The binder covered a surface of the yeast protein PET54, from Saccharomyces cerevisiae, where strands, loops and a helix together present a mixture of aromatic, aliphatic and charged side chains.

Target sequence: MKASSKAIKLVLDHLKSTGRVLGSVESGNSATISEKTASVNKQQQLQEKKPSVLQYRSYNPYLVKEDFLSILPENLYKKRGQFTNELDFQLMKVRDPKYFQFKDQYYLFFNDYNSLTEYIKLTKHSRINKIRVKMTPLAQPLPTLLTKLQRYSKNLYNAFRSSEQYFEGLNEKVDVSGEFTTNQLRSILDSVEEIENKSVLVWNIPTKLRSHDILNYFWFYNIRSSFKIYWDDEMKRNLRFISFENSHDAYRFKRNYHGLLAKELLTLSEKGDAADYSLEMDDSKILIEHLSE

The starting design, a helical minibinder of 102 residues: SDEVRYLLERARFLLMYAQWLIRFAEYLADQGDYETAIELFNEALEYLEKALDLLDQARKKAEELGDPSLAEKIRDLMKEAREKLEEAEELIQRAEQMLKEK

In silico complex, binder last:
């Protein structure tokens, strides 16, 4: 009870060591530049600069921007209009580009490096949820970061549109222009945020329910796209991506169905004889992750 | 080989699912729903054990193919997965204690 929370937190921190077991992809940031582009190497040298990005590792997928603002000194936090404008940052939950799974880390995107440095100084003794904060400047050059984020953004955009575009796009090259600017970075972040606000990942929707069945049962949610990203016949588990025409329906969908027994969905969907499903489908719960939460 | 890659992809997906279950169960425990948290922790254990079985199959295949470097990497993954399993068991015991004190 008393010393137990220290031991448990050490175990939880070790269990959540990020990415090593779940680090499925170093997504296709191929280092090989084709020999056709060798002539533009001079411009690449001129554009190498470090992005103003902090990395925060955390197993908690529910952190929001306010969690990172609330750890600023209290007098600065109460005047946050002034410091928030000057220390303003964009928060991004880092996800893998294929299955959109949280990678146990966040990026904080600052307008300039001085703002990043000041944030580190102001927060170096702070805690989020009683866990000591360790903010680390991202070491990647801006072109490398842009390529990685563009791969994620393209896969997400394709999934938002249709299963066909998602699966066809997985192997397509990401074409990042030779100019690597902070405006490109902000454009990518804004488009990602827009789509993530309207999208969910759903575990355990019964595999017999096709996209047509999903659309029919959830007719009042304005679903744009719904398809299985991954499934395993032996595990009898699947991960489905569902996007909505608006963010309100995405939030409402999670609120209403997170934790519902999967077999209850089969009964409600009127998909054939429910008896065919109930004894083989255990008491699995539908688990929903909203991409922006 | 294709078979080893297939087994590794399946194992990794089970590990991702188990990790998601653990995170959700921890959230529920923080909200005081220890009974549901324990159910989800136990489900995560099942998937961690299945992932370990798939990793062991992949390791054996890598050894049969004469790739000891790959087999060693798989063995490291198995060690990490086993550590996660032990940590999940500790989380279950803490949640059971909290439920008993309720």
């Amino acid at each position: 009870m008393k010393a137990s929370s220290k031991a448990i937190k050490l175990v939880l921190d070790h269990l959540k060591s990020t990415g090593r077991v779940l680090g499925s992809v170093e997504s296709g940031n191929s280092a090989t530049i084709s020999e056709k582009t060798a002539s533009v190497n001079k411009q690449q040298q001129l554009q190498e600069k470090k992005p103003s990005v902090l990395q925060y590792r955390s197993y908690n997928p529910y952190l929001v921007k306010e969690d990172f603002l609330s750890i600023l000194p209290e007098n600065l936090y109460k005047k946050r209009g002034q410091f928030t404008n000057e220390l303003d940052f964009q928060l991004m939950k880092v996800r893998d580009p294929k299955y959109f799974q949280f990678k146990d880390q966040y990026y904080l995107f600052f307008n300039d490096y001085n703002s990043l440095t000041e944030y580190i100084k102001l927060t170096k003794h702070s805690r989020i949820n009683k866990i000591r904060v360790k903010m680390t400047p991202l070491a990647q050059p801006l072109p490398t970061l842009l390529t990685k984020l563009q791969r994620y953004s393209k896969n997400l955009y394709n999934a938002f549109r249709s299963s066909e575009q998602y699966f066809e796009g997985l192997n397509e090259k990401v074409d990042v222009s030779g100019e690597f600017t902070t405006n490109q970075l902000r454009s990518i972040l804004d488009s990602v945020e827009e789509i993530e606000n309207k999208s969910v990942l759903v575990w355990n929707i019964p595999t017999k329910l096709r996209s047509h069945d999903i659309l029919n049962y959830f007719w009042f949610y304005n679903i744009r796209s719904s398809f299985k990203i991954y499934w395993d016949d032996e595990m009898k588990r699947n991960l489905r991506f569902i996007s909505f025409e608006n963010s309100h329906d995405a939030y409402r969908f999670k609120r209403n169905y997170h934790g519902l027994l999967a077999k209850e969905l089969l009964t409600l969907s009127e998909k054939g004889d429910a008896a065919d499903y109930s004894l083989e489908m255990d008491d699995s719960k539908i688990l929903i992750e909203h991409l922006s939460e | 080989s294709d078979e080893v890659r297939y087994l590794l992809e399946r194992a990794r997906f089970l590990l991702m699912y188990a990790q998601w279950l653990i995170r959700f169960a921890e959230y529920l425990a923080d909200q005081g729903d220890y009974e549901t948290a324990i159910e989800l922790f136990n489900e995560a254990l099942e998937y961690l054990e299945k992932a370990l079985d798939l990793l062991d199959q992949a390791r054996k295949k890598a050894e049969e193919l004469g790739d000891p470097s790959l087999a060693e990497k798989i063995r490291d993954l198995m060690k990490e997965a086993r550590e996660k399993l032990e940590e999940a068991e500790e989380l279950i015991q803490r949640a059971e204690q909290m439920l008993k004190e309720k």

All structures and binding effects described here were predicted, and none is an experimental finding. Each variant was made from the best design so far, called the template.

## Variant 1: position 90

Glutamate 90, in the binder's third helix, was mutated to leucine. The starting design had no reliable placement on the target, so no contacts could be assigned to it. By the score, the variant was about level with the template. It could not be placed reliably either, and the mutation was dropped.

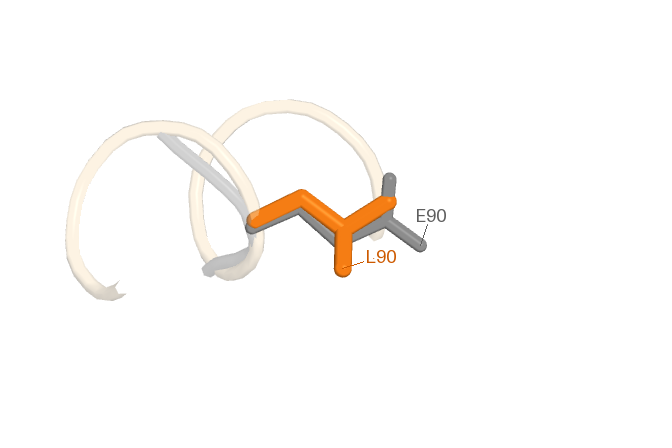
Glutamate 90 to leucine, with the old side chain gray and the new one orange; target residues, blue elsewhere, are too distant to appear. In every panel, a dashed line is a polar contact in that particular model; the text follows the consensus of the predictions, so the two can differ.

## Variant 2: positions 28 and 47

Leucine 28 to glutamate, in the first helix, was paired with tyrosine 47 to isoleucine, in the second. Neither old residue had assignable contacts. This variant was superior by the score and became the template. Ile47 grazed target Met235, while Glu28 found no consistent partner, so these contacts explained little of the gain.

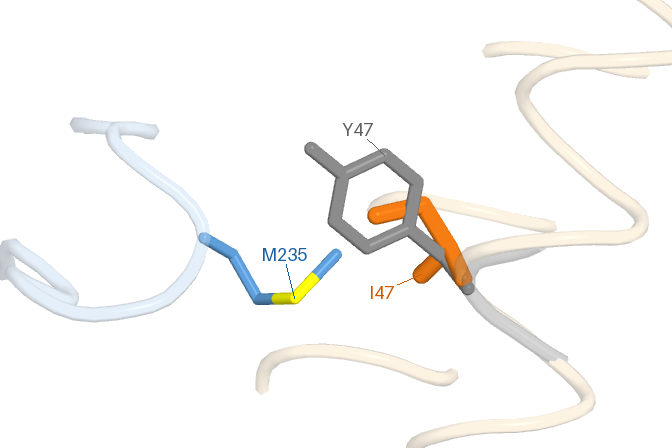
Tyrosine 47 to isoleucine, beside target Met235.

## Variant 3: positions 20 and 28

Tryptophan 20 went to phenylalanine, and glutamate 28 back to leucine. Trp20, in the first helix, had rested against the target's strand residues Trp203, Leu287 and Glu289, hydrogen bonding to the last; Glu28 had no lasting contact.

The result was far superior by the score, and both mutations were kept. In a shifted pose, Phe20 retained target Trp203 and Leu287, while Leu28 made no stable contact. Leucine may have helped by stabilizing the binder's helices, but the two effects could not be separated.

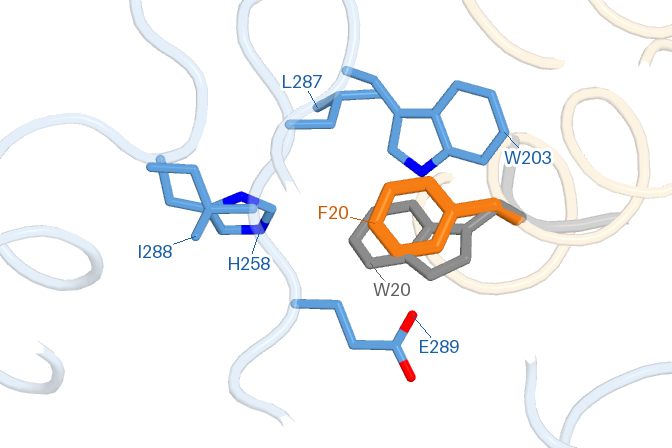
Tryptophan 20 to phenylalanine, near target Trp203, Leu287 and Glu289.

## Variant 4: positions 20 and 47

Phenylalanine 20, which lay against target Trp203 and Leu287, returned to tryptophan. Isoleucine 47, which brushed target Met235 and Arg237, became leucine. The pair proved superior by the score and was carried forward.

The pose shifted, and Trp20 regained its hydrogen bond to target Glu289, while Leu47 kept the same marginal contacts. The indole NH, a donor that phenylalanine lacks, was a plausible but unisolated source of the gain.

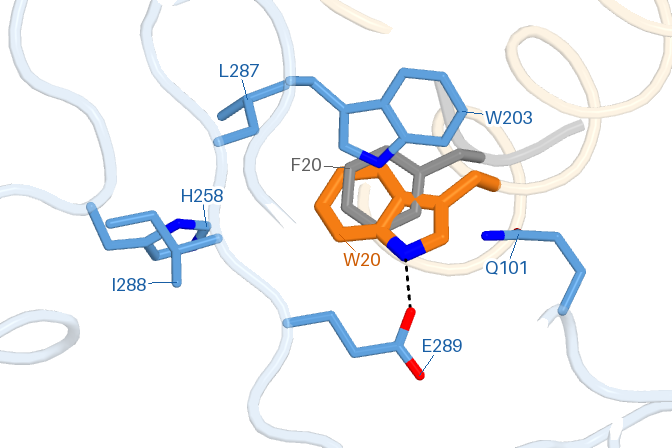
Phenylalanine 20 to tryptophan, among target Trp203, His258, Leu287 and Glu289.

## Variant 5: positions 16, 19 and 47

The mutations were methionine 16 to leucine, glutamine 19 to lysine and leucine 47 to phenylalanine. In the first helix, Met16 had touched target Tyr99 and Gln101, and Gln19 target Ile8; Leu47 had skimmed target Met235 and Arg237. By the score this variant was far inferior, and the template stood.

Leu16 now met target Val21, Leu22, Gly23 and Gln101. Lys19 reached target Val21, bonded to the Tyr59 backbone and formed a salt bridge with Asp104, while Phe47 settled onto target Met235 and Arg237. However, the binder had moved, and its Trp20 lost target Trp203, Leu287 and Glu289. That loss probably outweighed the new contacts.

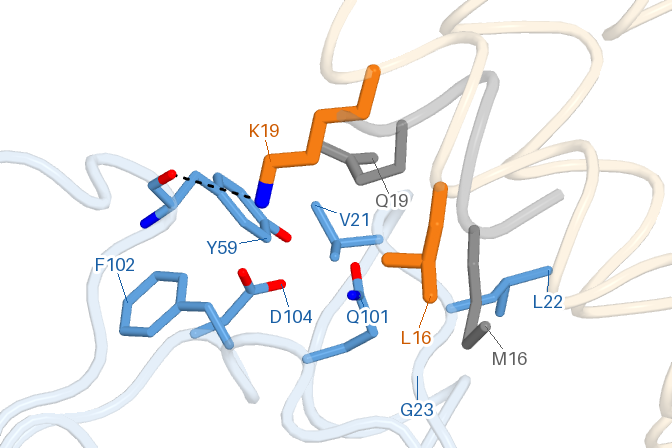
Methionine 16 to leucine and glutamine 19 to lysine, with target Val21, Tyr59, Gln101 and Asp104.

## Variant 6: positions 6 and 47

Tyrosine 6, a first-helix residue with no regular target partner, became glutamate, and leucine 47, at the edge of target Met235 and Arg237, returned to isoleucine. Slightly superior by the score, this became the template. The pose shifted, but neither position changed partners, leaving the small gain unexplained.

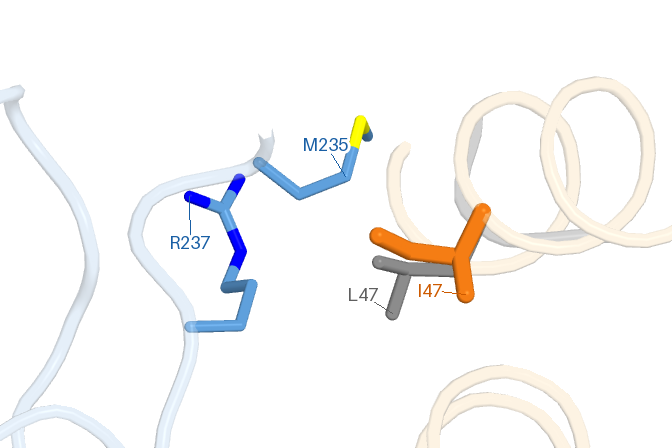
Leucine 47 to isoleucine, beside target Met235 and Arg237.

## Variant 7: positions 6, 16 and 46

Glutamate 6 to tyrosine came with methionine 16 to phenylalanine and, in the second helix, glutamate 46 to leucine. Only Met16 had held consistent contacts, with target Tyr99 and Gln101. The combination was inferior by the score and was discarded.

Phe16 added target Asp96, which also formed a salt bridge with binder Arg12. Leu46 grazed target Met235, and Tyr6 stayed unengaged. A rigid ring may have suited this target loop less well than flexible methionine, though the other mutations could have contributed.

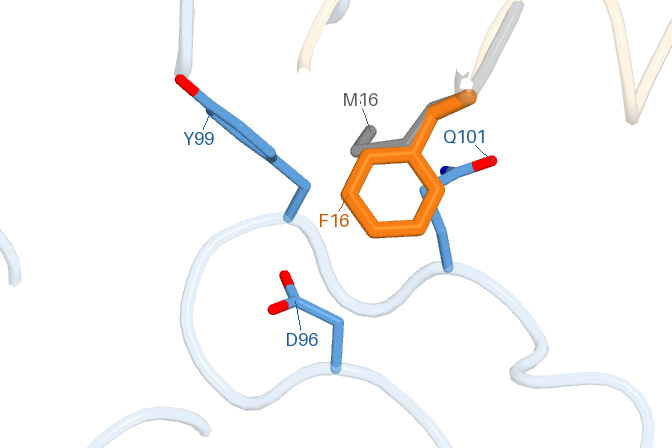
Methionine 16 to phenylalanine, with target Asp96, Tyr99 and Gln101.

## Variant 8: positions 6 and 24

Glutamate 6, still without a partner, went to tyrosine, and phenylalanine 24, which met target His258 from the first helix, went to tryptophan. The score rated this variant inferior, so neither was kept.

Trp24 lay against target Tyr62 and His258 and hydrogen bonded to the histidine. The pose shifted, however, and binder Arg23 lost target Pro61. The larger ring may have gained its contacts by displacing the helix.

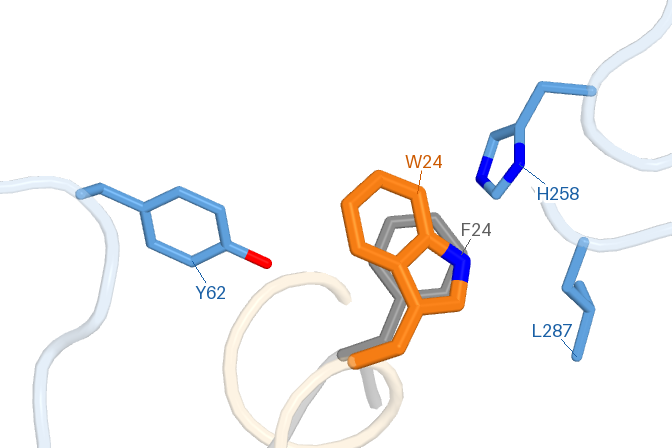
Phenylalanine 24 to tryptophan, with target Tyr62, His258 and Leu287.

## Variant 9: positions 6, 16 and 20

Here glutamate 6 to tyrosine and methionine 16 to phenylalanine joined tryptophan 20 to tyrosine. Glu6 had been unengaged, Met16 on target Tyr99 and Gln101, and Trp20 on target Trp203, Leu287 and Glu289. The outcome was inferior by the score, leaving the template unchanged.

Tyr20 kept those neighbors but hydrogen bonded to the backbone of target Ile288 instead of Glu289. Phe16 again reached target Asp96, and binder Tyr27 lost target Tyr62. Either the redirected bond or the ring at position 16 could have been responsible.

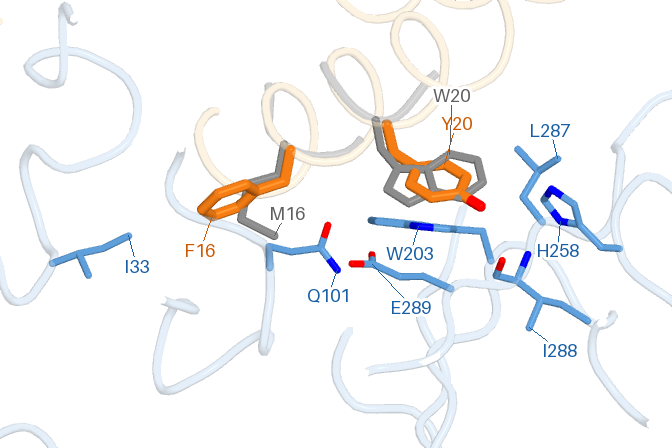
Tryptophan 20 to tyrosine and methionine 16 to phenylalanine, with target Gln101, Trp203, Ile288 and Glu289.

## Variant 10: positions 2 and 20

Aspartate 2, with no lasting contact at the start of the first helix, became histidine, and tryptophan 20, seated on the target's strands, became methionine. This variant was set aside as inferior by the score.

The binder adopted a different pose, with His2 unengaged and Met20 touching only target Leu287. Methionine offers neither a flat aromatic face nor a side-chain donor, which likely explained the loss of target Trp203 and Glu289.

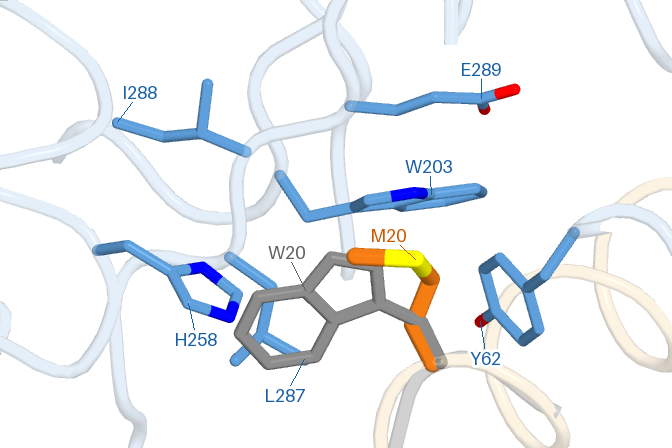
Tryptophan 20 to methionine, with target Trp203, Leu287 and Glu289.

## Variant 11: positions 6 and 12

Glutamate 6 to tyrosine was combined with arginine 12 to alanine. Glu6 had no partner, whereas Arg12, in the first helix, lay against target Tyr99 and close to the positive charge of target Lys98. By the score the variant was slightly superior, and it became the template.

Tyr6 remained unengaged, but Ala12 tucked against Leu10 and Val11 of the target's N-terminal helix. As the pose shifted, binder Arg5, Leu8 and Met16 gained target Ala3, Ala7 and Trp203, respectively, while binder Glu9 lost target Tyr230. Alanine probably relieved charge repulsion and let the helices approach.

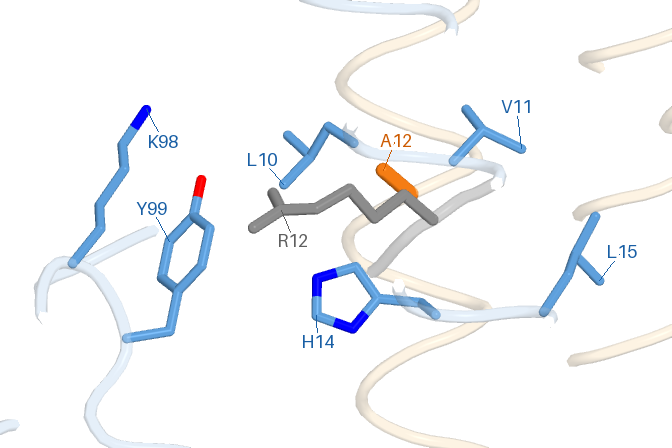
Arginine 12 to alanine, with target Leu10, Val11, Lys98 and Tyr99.

## Variant 12: positions 12, 16 and 23

Alanine 12 went to arginine, methionine 16 to phenylalanine and arginine 23 to histidine. Ala12 had touched target Leu10 and Val11, and Met16 target His14, Tyr99, Gln101 and Trp203. Arg23 had rested on target Pro61 and formed a salt bridge with target Asp104. Far inferior by the score, the variant was dropped.

Arg12 paired with target Asp96, which Phe16 also reached. His23 bonded to the backbone of target Tyr59 but lacked the salt bridge. Binder Arg5 and Leu70 lost target Ala3 and Ile8, suggesting that added bulk had disturbed packing against the target's helix.

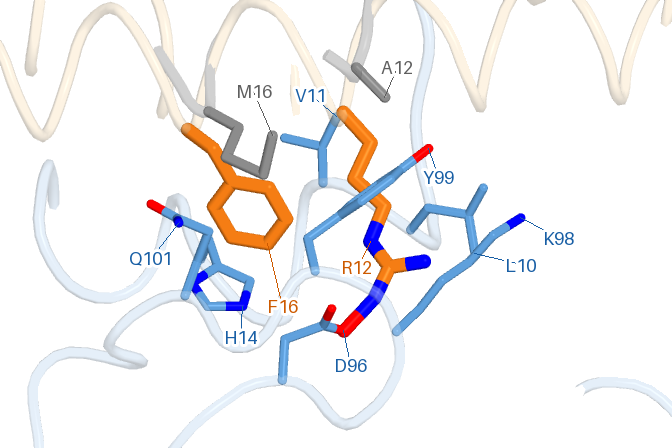
Methionine 16 to phenylalanine and alanine 12 to arginine, with target Leu10, His14, Asp96 and Tyr99.

## Variant 13: positions 12 and 16

Alanine 12 to tyrosine and methionine 16 to phenylalanine replaced residues that had touched the target's helix and, for Met16, its Tyr99 loop and Trp203. The score placed this variant as far inferior, and the template was retained.

Tyr12 met target Leu15 and Tyr99, while Phe16 gained target Leu12 but lost His14 and Trp203. Binder Arg5, Leu8 and Leu70 each lost a contact on the target's helix, again consistent with crowding.

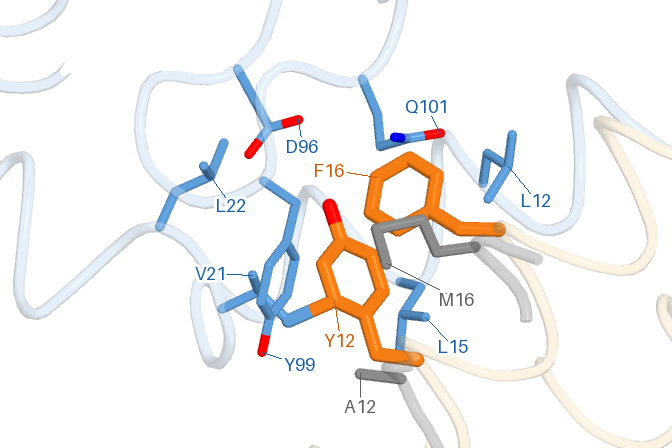
Methionine 16 to phenylalanine and alanine 12 to tyrosine, with target Leu12, Leu15, Tyr99 and Gln101.

## Variant 14: positions 12 and 84

Alanine 12, on target Leu10 and Val11, became arginine, as did lysine 84, which brushed target Leu15 and Ser17 from the third helix. The variant was probably inferior by the score and was not adopted.

Arg12 touched target Val21 and Tyr99 and bonded to Ser24. Arg84 lay along the target's helix, bonding to the backbone of its Ser4 and Ala7. Binder Arg5, Leu8 and Met16 lost contacts with that helix, which may have offset these additions.

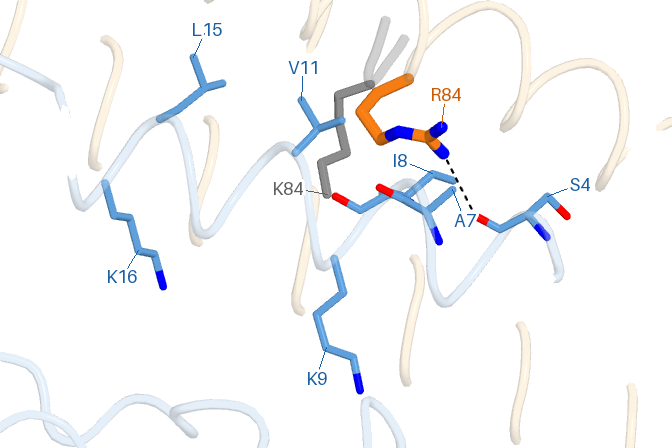
Lysine 84 to arginine, with target Ser4, Ala7, Ile8 and Val11.

## The resulting design and the target's preferences

Variant 11 was the best overall: SDEVRYLLERAAFLLMYAQWLIRFAEYLADQGDYETAIELFNEALEILEKALDLLDQARKKAEELGDPSLAEKIRDLMKEAREKLEEAEELIQRAEQMLKEK

It was far superior to the start by the score, with a confidently predicted interface, yet differed only by arginine 12 to alanine and tyrosine 47 to isoleucine.

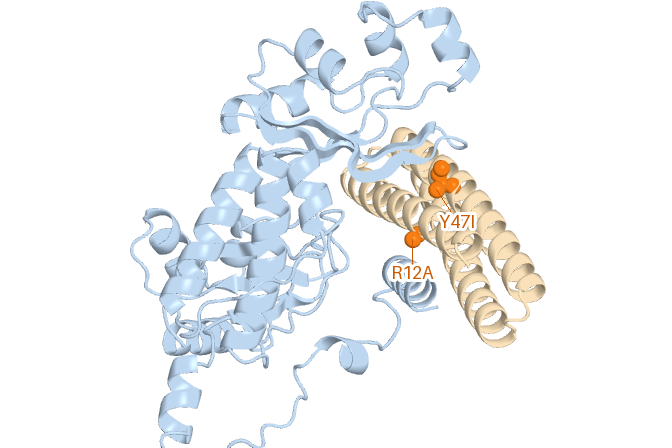
The final complex, with the target pale blue, the binder pale orange and the changed side chains, Ala12 and Ile47, as orange spheres.

The predictions favored an interface carried by the binder's first helix. Its Phe13, Tyr17 and Trp20 gathered around target Trp203, with Trp20 also bonding to target Glu289, and its Phe24 and Tyr27 covered target Tyr62. Aliphatic binder residues Leu8, Ala12 and Leu15, helped by Leu70 and Leu77, met the target's N-terminal helix. Binder Arg10, Arg23, Glu39, Glu43 and Lys50 supplied salt bridges. Most of these positions were never varied.

Among those that were, the predictions favored a small residue at 12, flexible methionine at 16, tryptophan at 20, arginine at 23, phenylalanine at 24 and an aliphatic residue at 47. They argued against bulk at 12, phenylalanine at 16 and loss of the ring at 20, although each preference was inferred from combined mutations. New polar contacts were generally a poor trade when they displaced packing on the target's strands or helix.